Editing a minibinder against a Lactobacillus LysR regulator

The target is a LysR family transcriptional regulator from Lactobacillus.

Target sequence: MDLKPKRMITMEINKLKTFVELASTLSFSETAANLFINQSSVSKQIKSLERELNCELFIRSNRQVRMTEYAKILFPAAQKIIKLNDQALSDLRNCIQDRYDKIIIGVLPIFWNYSFFDQISSFKR

Starting binder: SLSPEQEEFFRSRGMEVYEATVSEFREFLESLPNEEIARRKFSDLSGEEQNRLIFNFLKWNEARRLGVPASSFPSASPAMISKFRYHIKRVNQ

Folding the sequences together gives this model.
Amino acid sequence: MDLKPKRMITMEINKLKTFVELASTLSFSETAANLFINQSSVSKQIKSLERELNCELFIRSNRQVRMTEYAKILFPAAQKIIKLNDQALSDLRNCIQDRYDKIIIGVLPIFWNYSFFDQISSFKR
Amino acid sequence: SLSPEQEEFFRSRGMEVYEATVSEFREFLESLPNEEIARRKFSDLSGEEQNRLIFNFLKWNEARRLGVPASSFPSASPAMISKFRYHIKRVNQ
């Protein structure tokens, strides 16, 4: 096995976001739909991240997607990195216009059968 | 907080209300890997794209406010997205 010097490992924020979404859905097609990118872009971003980290994050077998142990290690850290990135951008944006303009979203209660909606504490009921 | 007229509008339609800010919605759009979706007019999106955007925004924003990962909430199935019904209104201050 030839070992070559590698450049410094980097993790682009968009690739981490794609990784976290795929880890949550375990579906390339759902991930693509949720992120508004095509499925080939999801695959390319994941492969690129795997190359940068020199490890596999997902295994595809029998039309199933599963996380590797490496992905399970990365997942909580990726979530924290994304949160800090988003918070930093939010802090900067709060010095700009539109900070207090409101958006009001009404949702029909028919969706209370989905566990997510039962957990939203910010709904006025 | 909602005006009495806004409360009646949603109540008369049987809706539960989620309050957010333009800044929060823009943060969500900017968090997506597809920069072009953030630039497109909302009205130019398909109904399914509109539904997915609003549903995922609610998930993302509530997770952020609670200080938990968005992945703590289940992903929306295509069937749920296609049936999702909402009404959205921007209120300037």

All structures and binding outcomes here are computed, not measured.

The first design makes P69Y in a loop and P78S in helix 4, and predicted affinity increases sharply. The starting binder has no reliable placement on the target. Now Y69 rests against target Q79, K80 and K83, while S78 hydrogen-bonds to target E30 through both backbone and side chain. Proline has neither a backbone NH nor a hydroxyl to offer, and tyrosine can cover the long stems of lysines, so either edit could contribute. Both are kept in the best design so far.

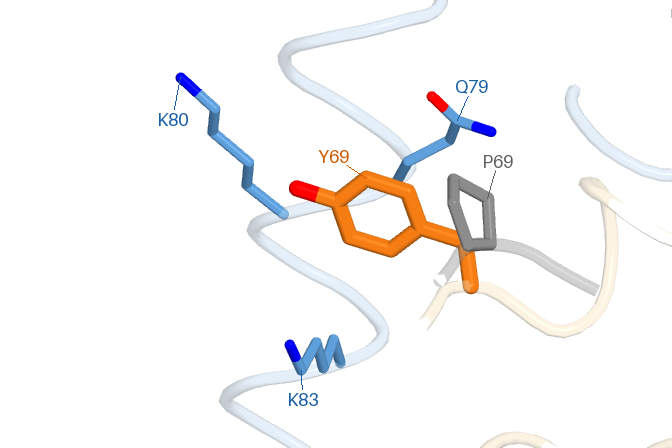
P69Y beside target Q79, K80 and K83, with the old side chain gray, the new one orange and target residues blue. Only one of the repeated predictions is pictured each time, with dashes for its possible hydrogen bonds; some don't hold up in repeat predictions, and the text doesn't count them.

Next come E27Q in helix 2 and Y86F in strand 2, which are expected to reduce affinity. Q27 retains the hydrogen bond to target S90 and the contact with target R93, but gives up a charge that suits the arginine. F86 settles against target V107 and F116, where the tyrosine only grazed the surface, while other binder residues lose contact with that same pair. Neither edit is kept.

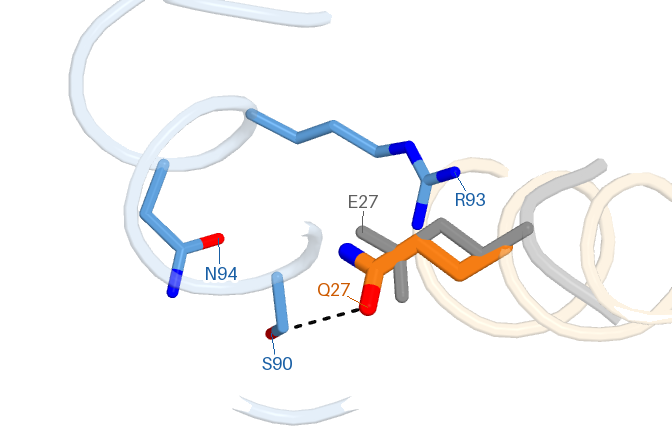
E27Q with target S90, R93 and N94.

With F10L in helix 1, L53M in helix 3 and Y86K in strand 2, predicted affinity decreases steeply. Before, F10 lay on target I104 and G106, L53 on target F36, and Y86 near target V107. The variant cannot be placed reliably and is dropped. A smaller side chain, a more flexible one or a charge near hydrophobic surface could each be responsible.

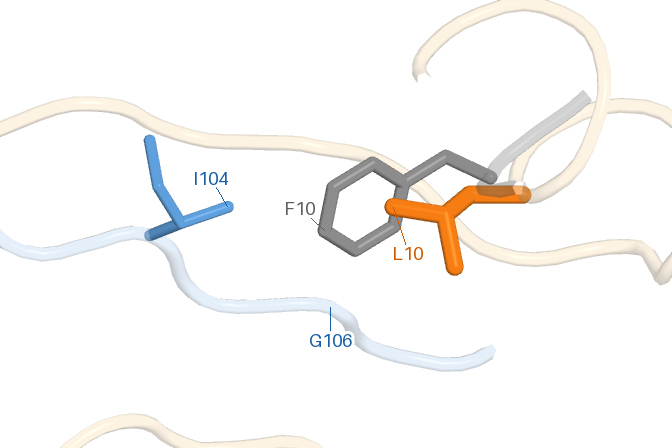
F10L with target I104 and G106.

I88P and R90V, both in strand 2, lower predicted affinity. I88 sat against target I105, which proline hardly reaches, and valine cannot replace the salt bridge from R90 to target D101. Proline also fits poorly in a paired strand. Both edits are discarded.

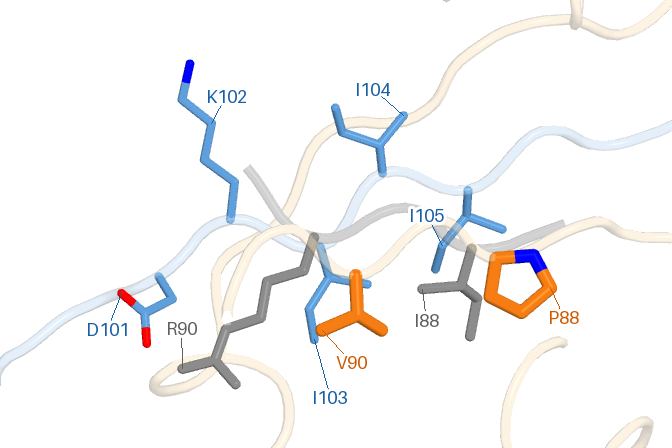
R90V and I88P with target D101 through I105.

The combination of E19A in strand 1 with the loop edits L32F and S72D is expected to reduce affinity. F32 extends its contact from target F36 to L35, and D72 gains a hydrogen bond to target Q79. However, A19 loses most of the contact with target I104, and the hydrogen bonds from binder N34 to target F36 and binder W60 to target D86 disappear. The losses seem to outweigh the gains, and the edits are set aside.

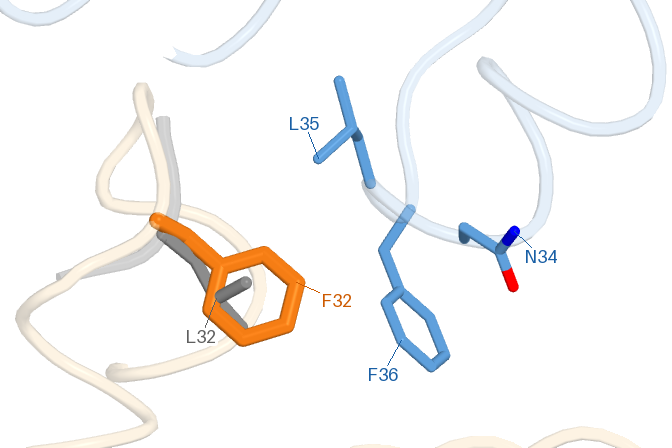
L32F with target N34, L35 and F36.

Y18F in strand 1, with the loop edits N34M and S77Y, brings a large decrease in predicted affinity. No dependable complex emerges, and none is kept. Phenylalanine should still allow Y18's backbone pairing with target I105, but methionine cannot reproduce binder N34's hydrogen bond to the target F36 backbone. Tyrosine also adds bulk near target E30. The individual effects are unresolved.

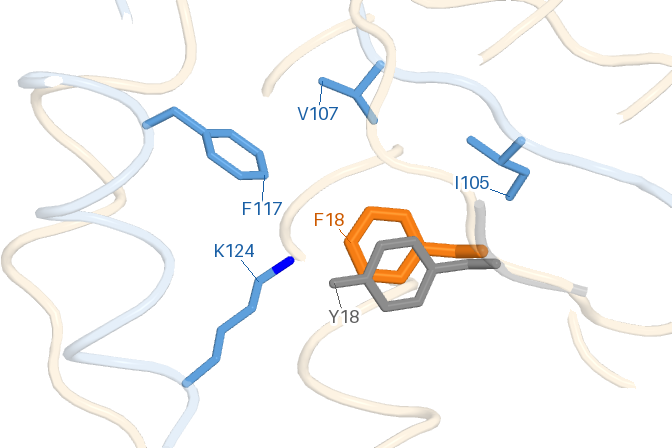
Y18F with target I105, V107, F117 and K124.

For L53K in helix 3 and A76M in a loop, predicted affinity decreases greatly. The binding position becomes uncertain, and both are rejected. Lysine puts a charge where leucine met target F36, and methionine may crowd the close backbone hydrogen bond between A76 and target N34.

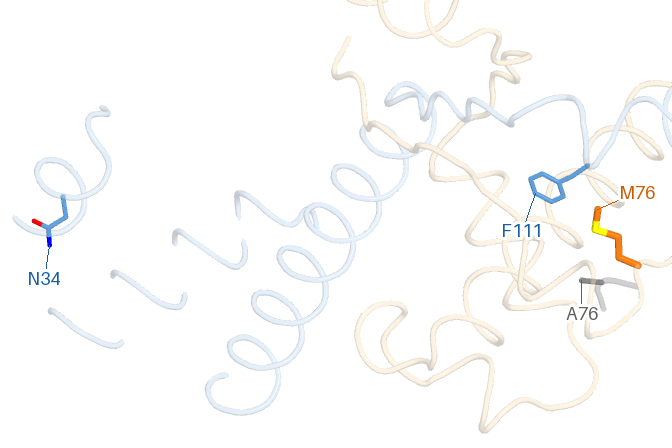
A76M with target N34 and F111.

Another design makes S78P and M80A in helix 4 and R85N in a loop, and predicted affinity decreases. Restoring proline trades the hydrogen bonds to target E30 for simple contact, and binder A76 loses its bond to target N34. Position 80 has no consistent partner either way, and N85 preserves the contacts with target L108. The lost hydrogen bonds are the likeliest cause, so S78 stays, as do M80 and R85.

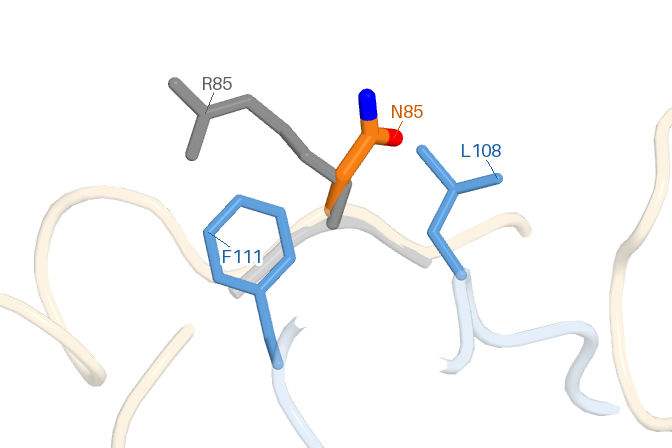
R85N with target L108 and F111.

F73Y and A76N in a loop, together with K89M in strand 2, are expected to reduce affinity. Y73 gains a hydrogen bond to target Q119 but loses the ring's contacts with target I120 and F123. N76 loses the backbone bond to target N34, while M89 maintains pairing with target I104. The new polar contact apparently does not compensate, and the edits are dropped.

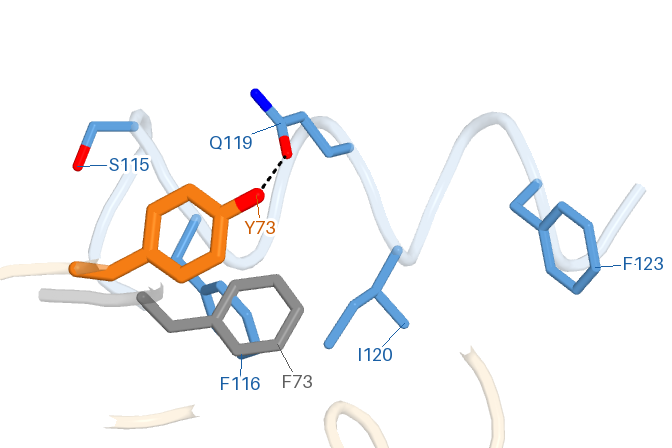
F73Y with target S115, F116, Q119, I120 and F123.

With V22D in helix 2, K59R in helix 3 and H87N in strand 2, predicted affinity increases. R59 stays against target F116 and adds a salt bridge to target E21, plausibly through arginine's longer reach. Binder E16 also gains a salt bridge to target R125. D22 and N87 retain their backbone bonds to target D101 and G106, although D22 brings like charges together. No edit is isolated, and all three enter the best design so far.

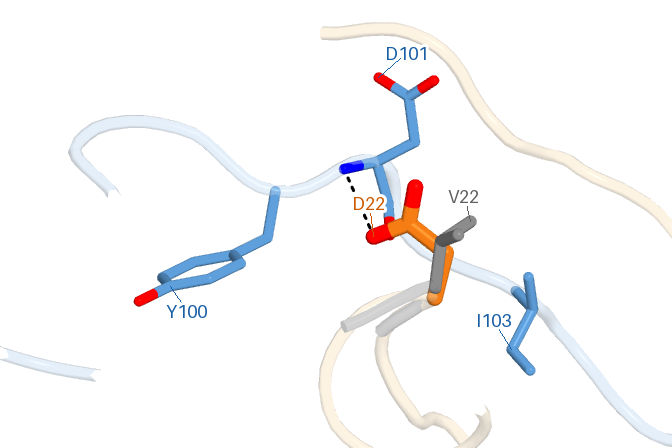
V22D with target Y100, D101 and I103.

E49Q, L53A and L66V, all in helix 3, are expected to reduce affinity substantially. Q49 still touches target F36, and V66 brushes target K124 where leucine had no regular partner. Alanine, though, largely gives up leucine's contact with target F36, and binder E16 loses its salt bridge. Uncovering the aromatic ring is a plausible cost. The set is not kept.

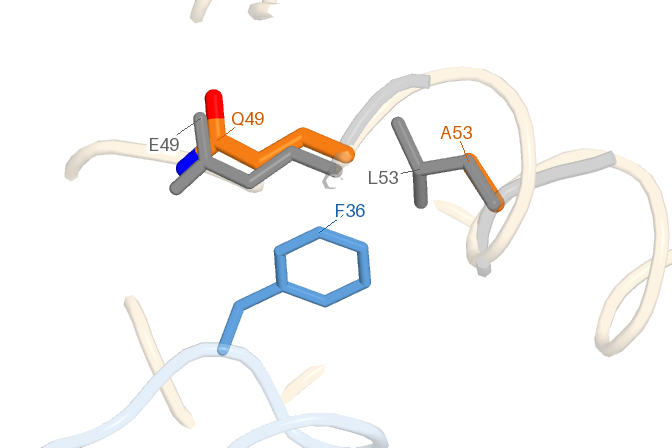
E49Q and L53A with target F36.

Predicted affinity falls sharply with I37F in a loop and F55E in helix 3. I37 lay against target F36, and F55 against target F117. The larger ring may not fit, and glutamate is a poor partner for an aromatic surface. The variant has no trustworthy placement and is discarded.

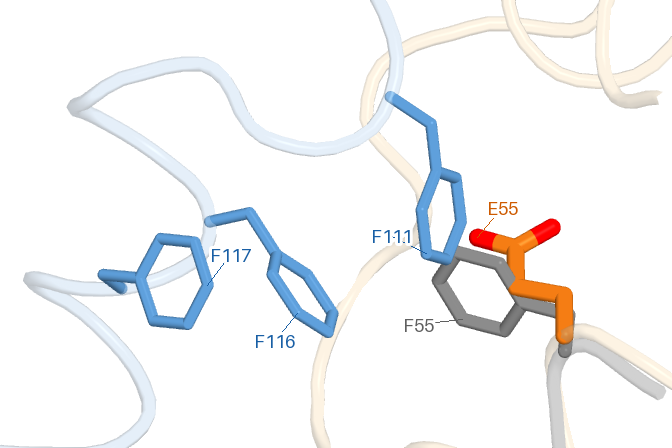
F55E with target F111, F116 and F117.

Y18Q in strand 1, E62P in helix 3 and V68A in a loop produce a large drop in predicted affinity. Y18 and E62 both contacted target I120, while V68 only skimmed target K83. Losing the ring or interrupting the helix with proline could explain why the complex is no longer well defined. None is retained.

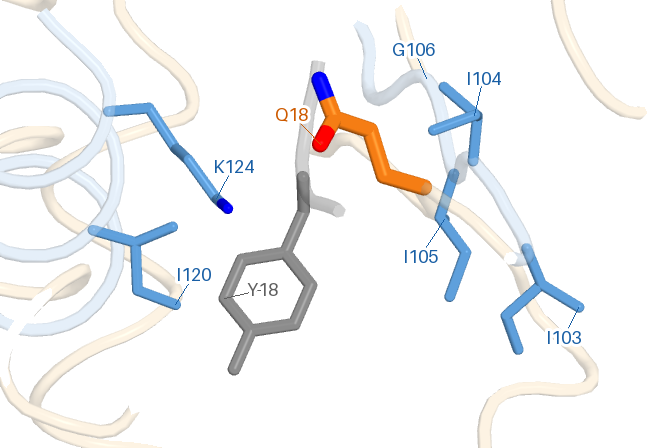
Y18Q, laid onto the earlier design's pose, with target I103 through G106, I120 and K124.

The next design combines R26D in helix 2, R59D in helix 3 and V91W in strand 2, and predicted affinity decreases markedly. R26 had no lasting target contact, but R59D reverses the charge facing target E21. Tryptophan may also be too large for valine's place against target K102 and I104. The binding position is unresolved, and the edits are rejected.

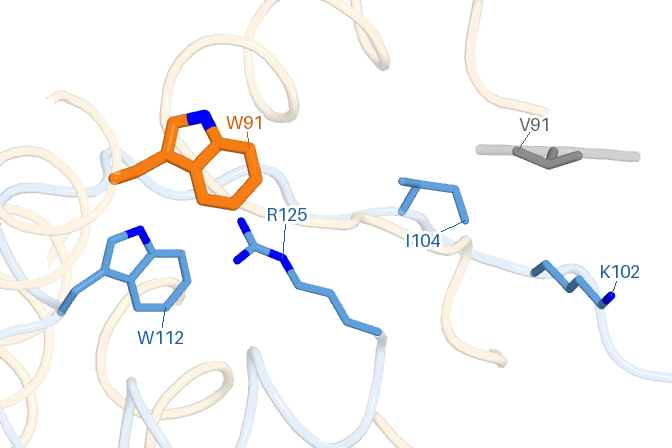
V91W, laid onto the earlier design's pose, with target K102, I104, W112 and R125.

G14D in a loop, T21S in strand 1 and L53I in helix 3 are expected to reduce affinity greatly. S21, lacking threonine's methyl group, loses contact with target Y100. Yet D14 makes fuller contact with target P109, and I53 still meets target F36. These modest shifts do not explain the size of the drop. The best design so far stands.

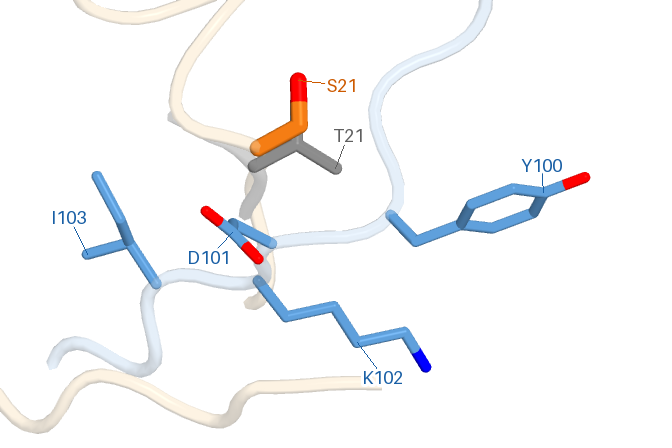
T21S with target Y100 through I103.

E49Q and L66V in helix 3, now with F73L in a loop, are expected to enhance affinity. Q49 remains against target F36, V66 lightly touches target S121, and position 73 shifts from target F116 to Q119. Binder E16 exchanges target W112 for F123. The contacts give no clear reason for the gain, but all three edits are carried forward. The shared edits are evidently tolerated here, which points toward L53A in their earlier combination.

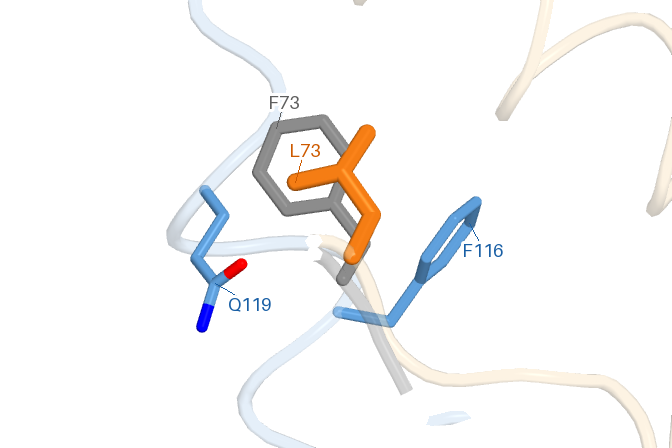
F73L with target F116 and Q119.

With A20L in strand 1 and R64K and R65I in helix 3, predicted affinity decreases sharply. Leucine may crowd A20's backbone pairing with target I103, and lysine may miss R64's hydrogen bond to target S90. R65 had only a glancing contact with target S122. The variant cannot be positioned with confidence and is dropped.

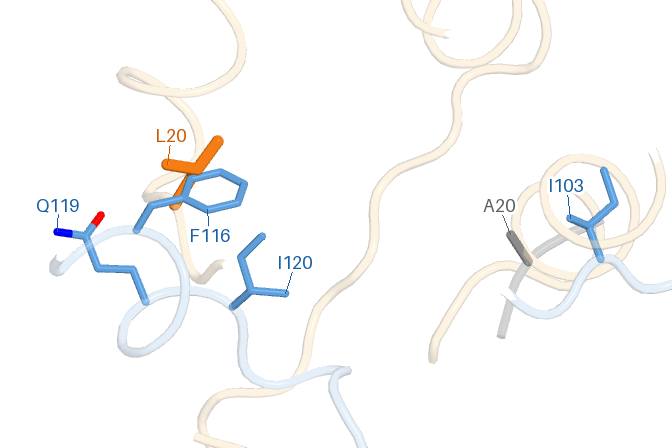
A20L, laid onto the earlier design's pose, with target I103, F116, Q119 and I120.

L2F in a loop, E30A in helix 2 and R52D in helix 3 give a large decrease in predicted affinity. The edits enlarge a side chain against target I104, remove the salt bridge to target R93 and reverse the charge facing target E30. R52 also contacted target A33, N34 and F36. The lost charge pairs may explain the absence of a reliable complex, and none of the edits is kept.

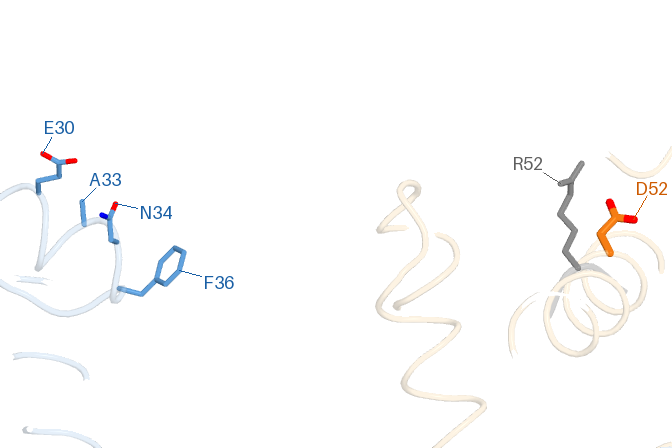
R52D with target E30, A33, N34 and F36.

The best design overall carries V22D, E49Q, K59R, L66V, P69Y, F73L, P78S and H87N. Its interface is confidently modelled, and its predicted affinity is far above that of the start.

Final binder: SLSPEQEEFFRSRGMEVYEATDSEFREFLESLPNEEIARRKFSDLSGEQQNRLIFNFLRWNEARRVGVYASSLPSASSAMISKFRYNIKRVNQ

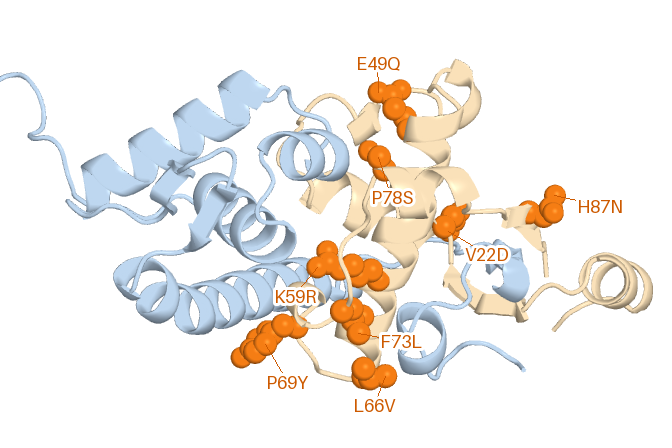
The final complex, with the target pale blue, the binder pale orange and side chains that differ from the start as orange spheres.

The predictions favor a binder that pairs its backbone with target D101 through L108, using positions 16 to 22 and 85 to 91, and covers that stretch with hydrophobic side chains such as F10, I88 and V91. They favor aromatic binder residues at 18 and 55 for the surface around target W112, F116 and I120, and tyrosine at 69 against target Q79, K80 and K83. Target F36 appears to prefer leucine at binder position 53, since every design replacing it has much lower predicted affinity, though always alongside other edits.

Among polar contacts, the predictions favor arginines at binder positions 52, 59 and 90 facing target E30, E21 and D101, glutamate at 27 and 30 near target R93, and serine at 78 donating hydrogen bonds to target E30. They disfavor proline at 78 or within the contacting strand and helix, reversed salt-bridge charges, new charges on hydrophobic patches, and extra bulk at close-fitting positions such as 20, 76 and 91. Because the edits come in groups, each single-position preference remains an inference.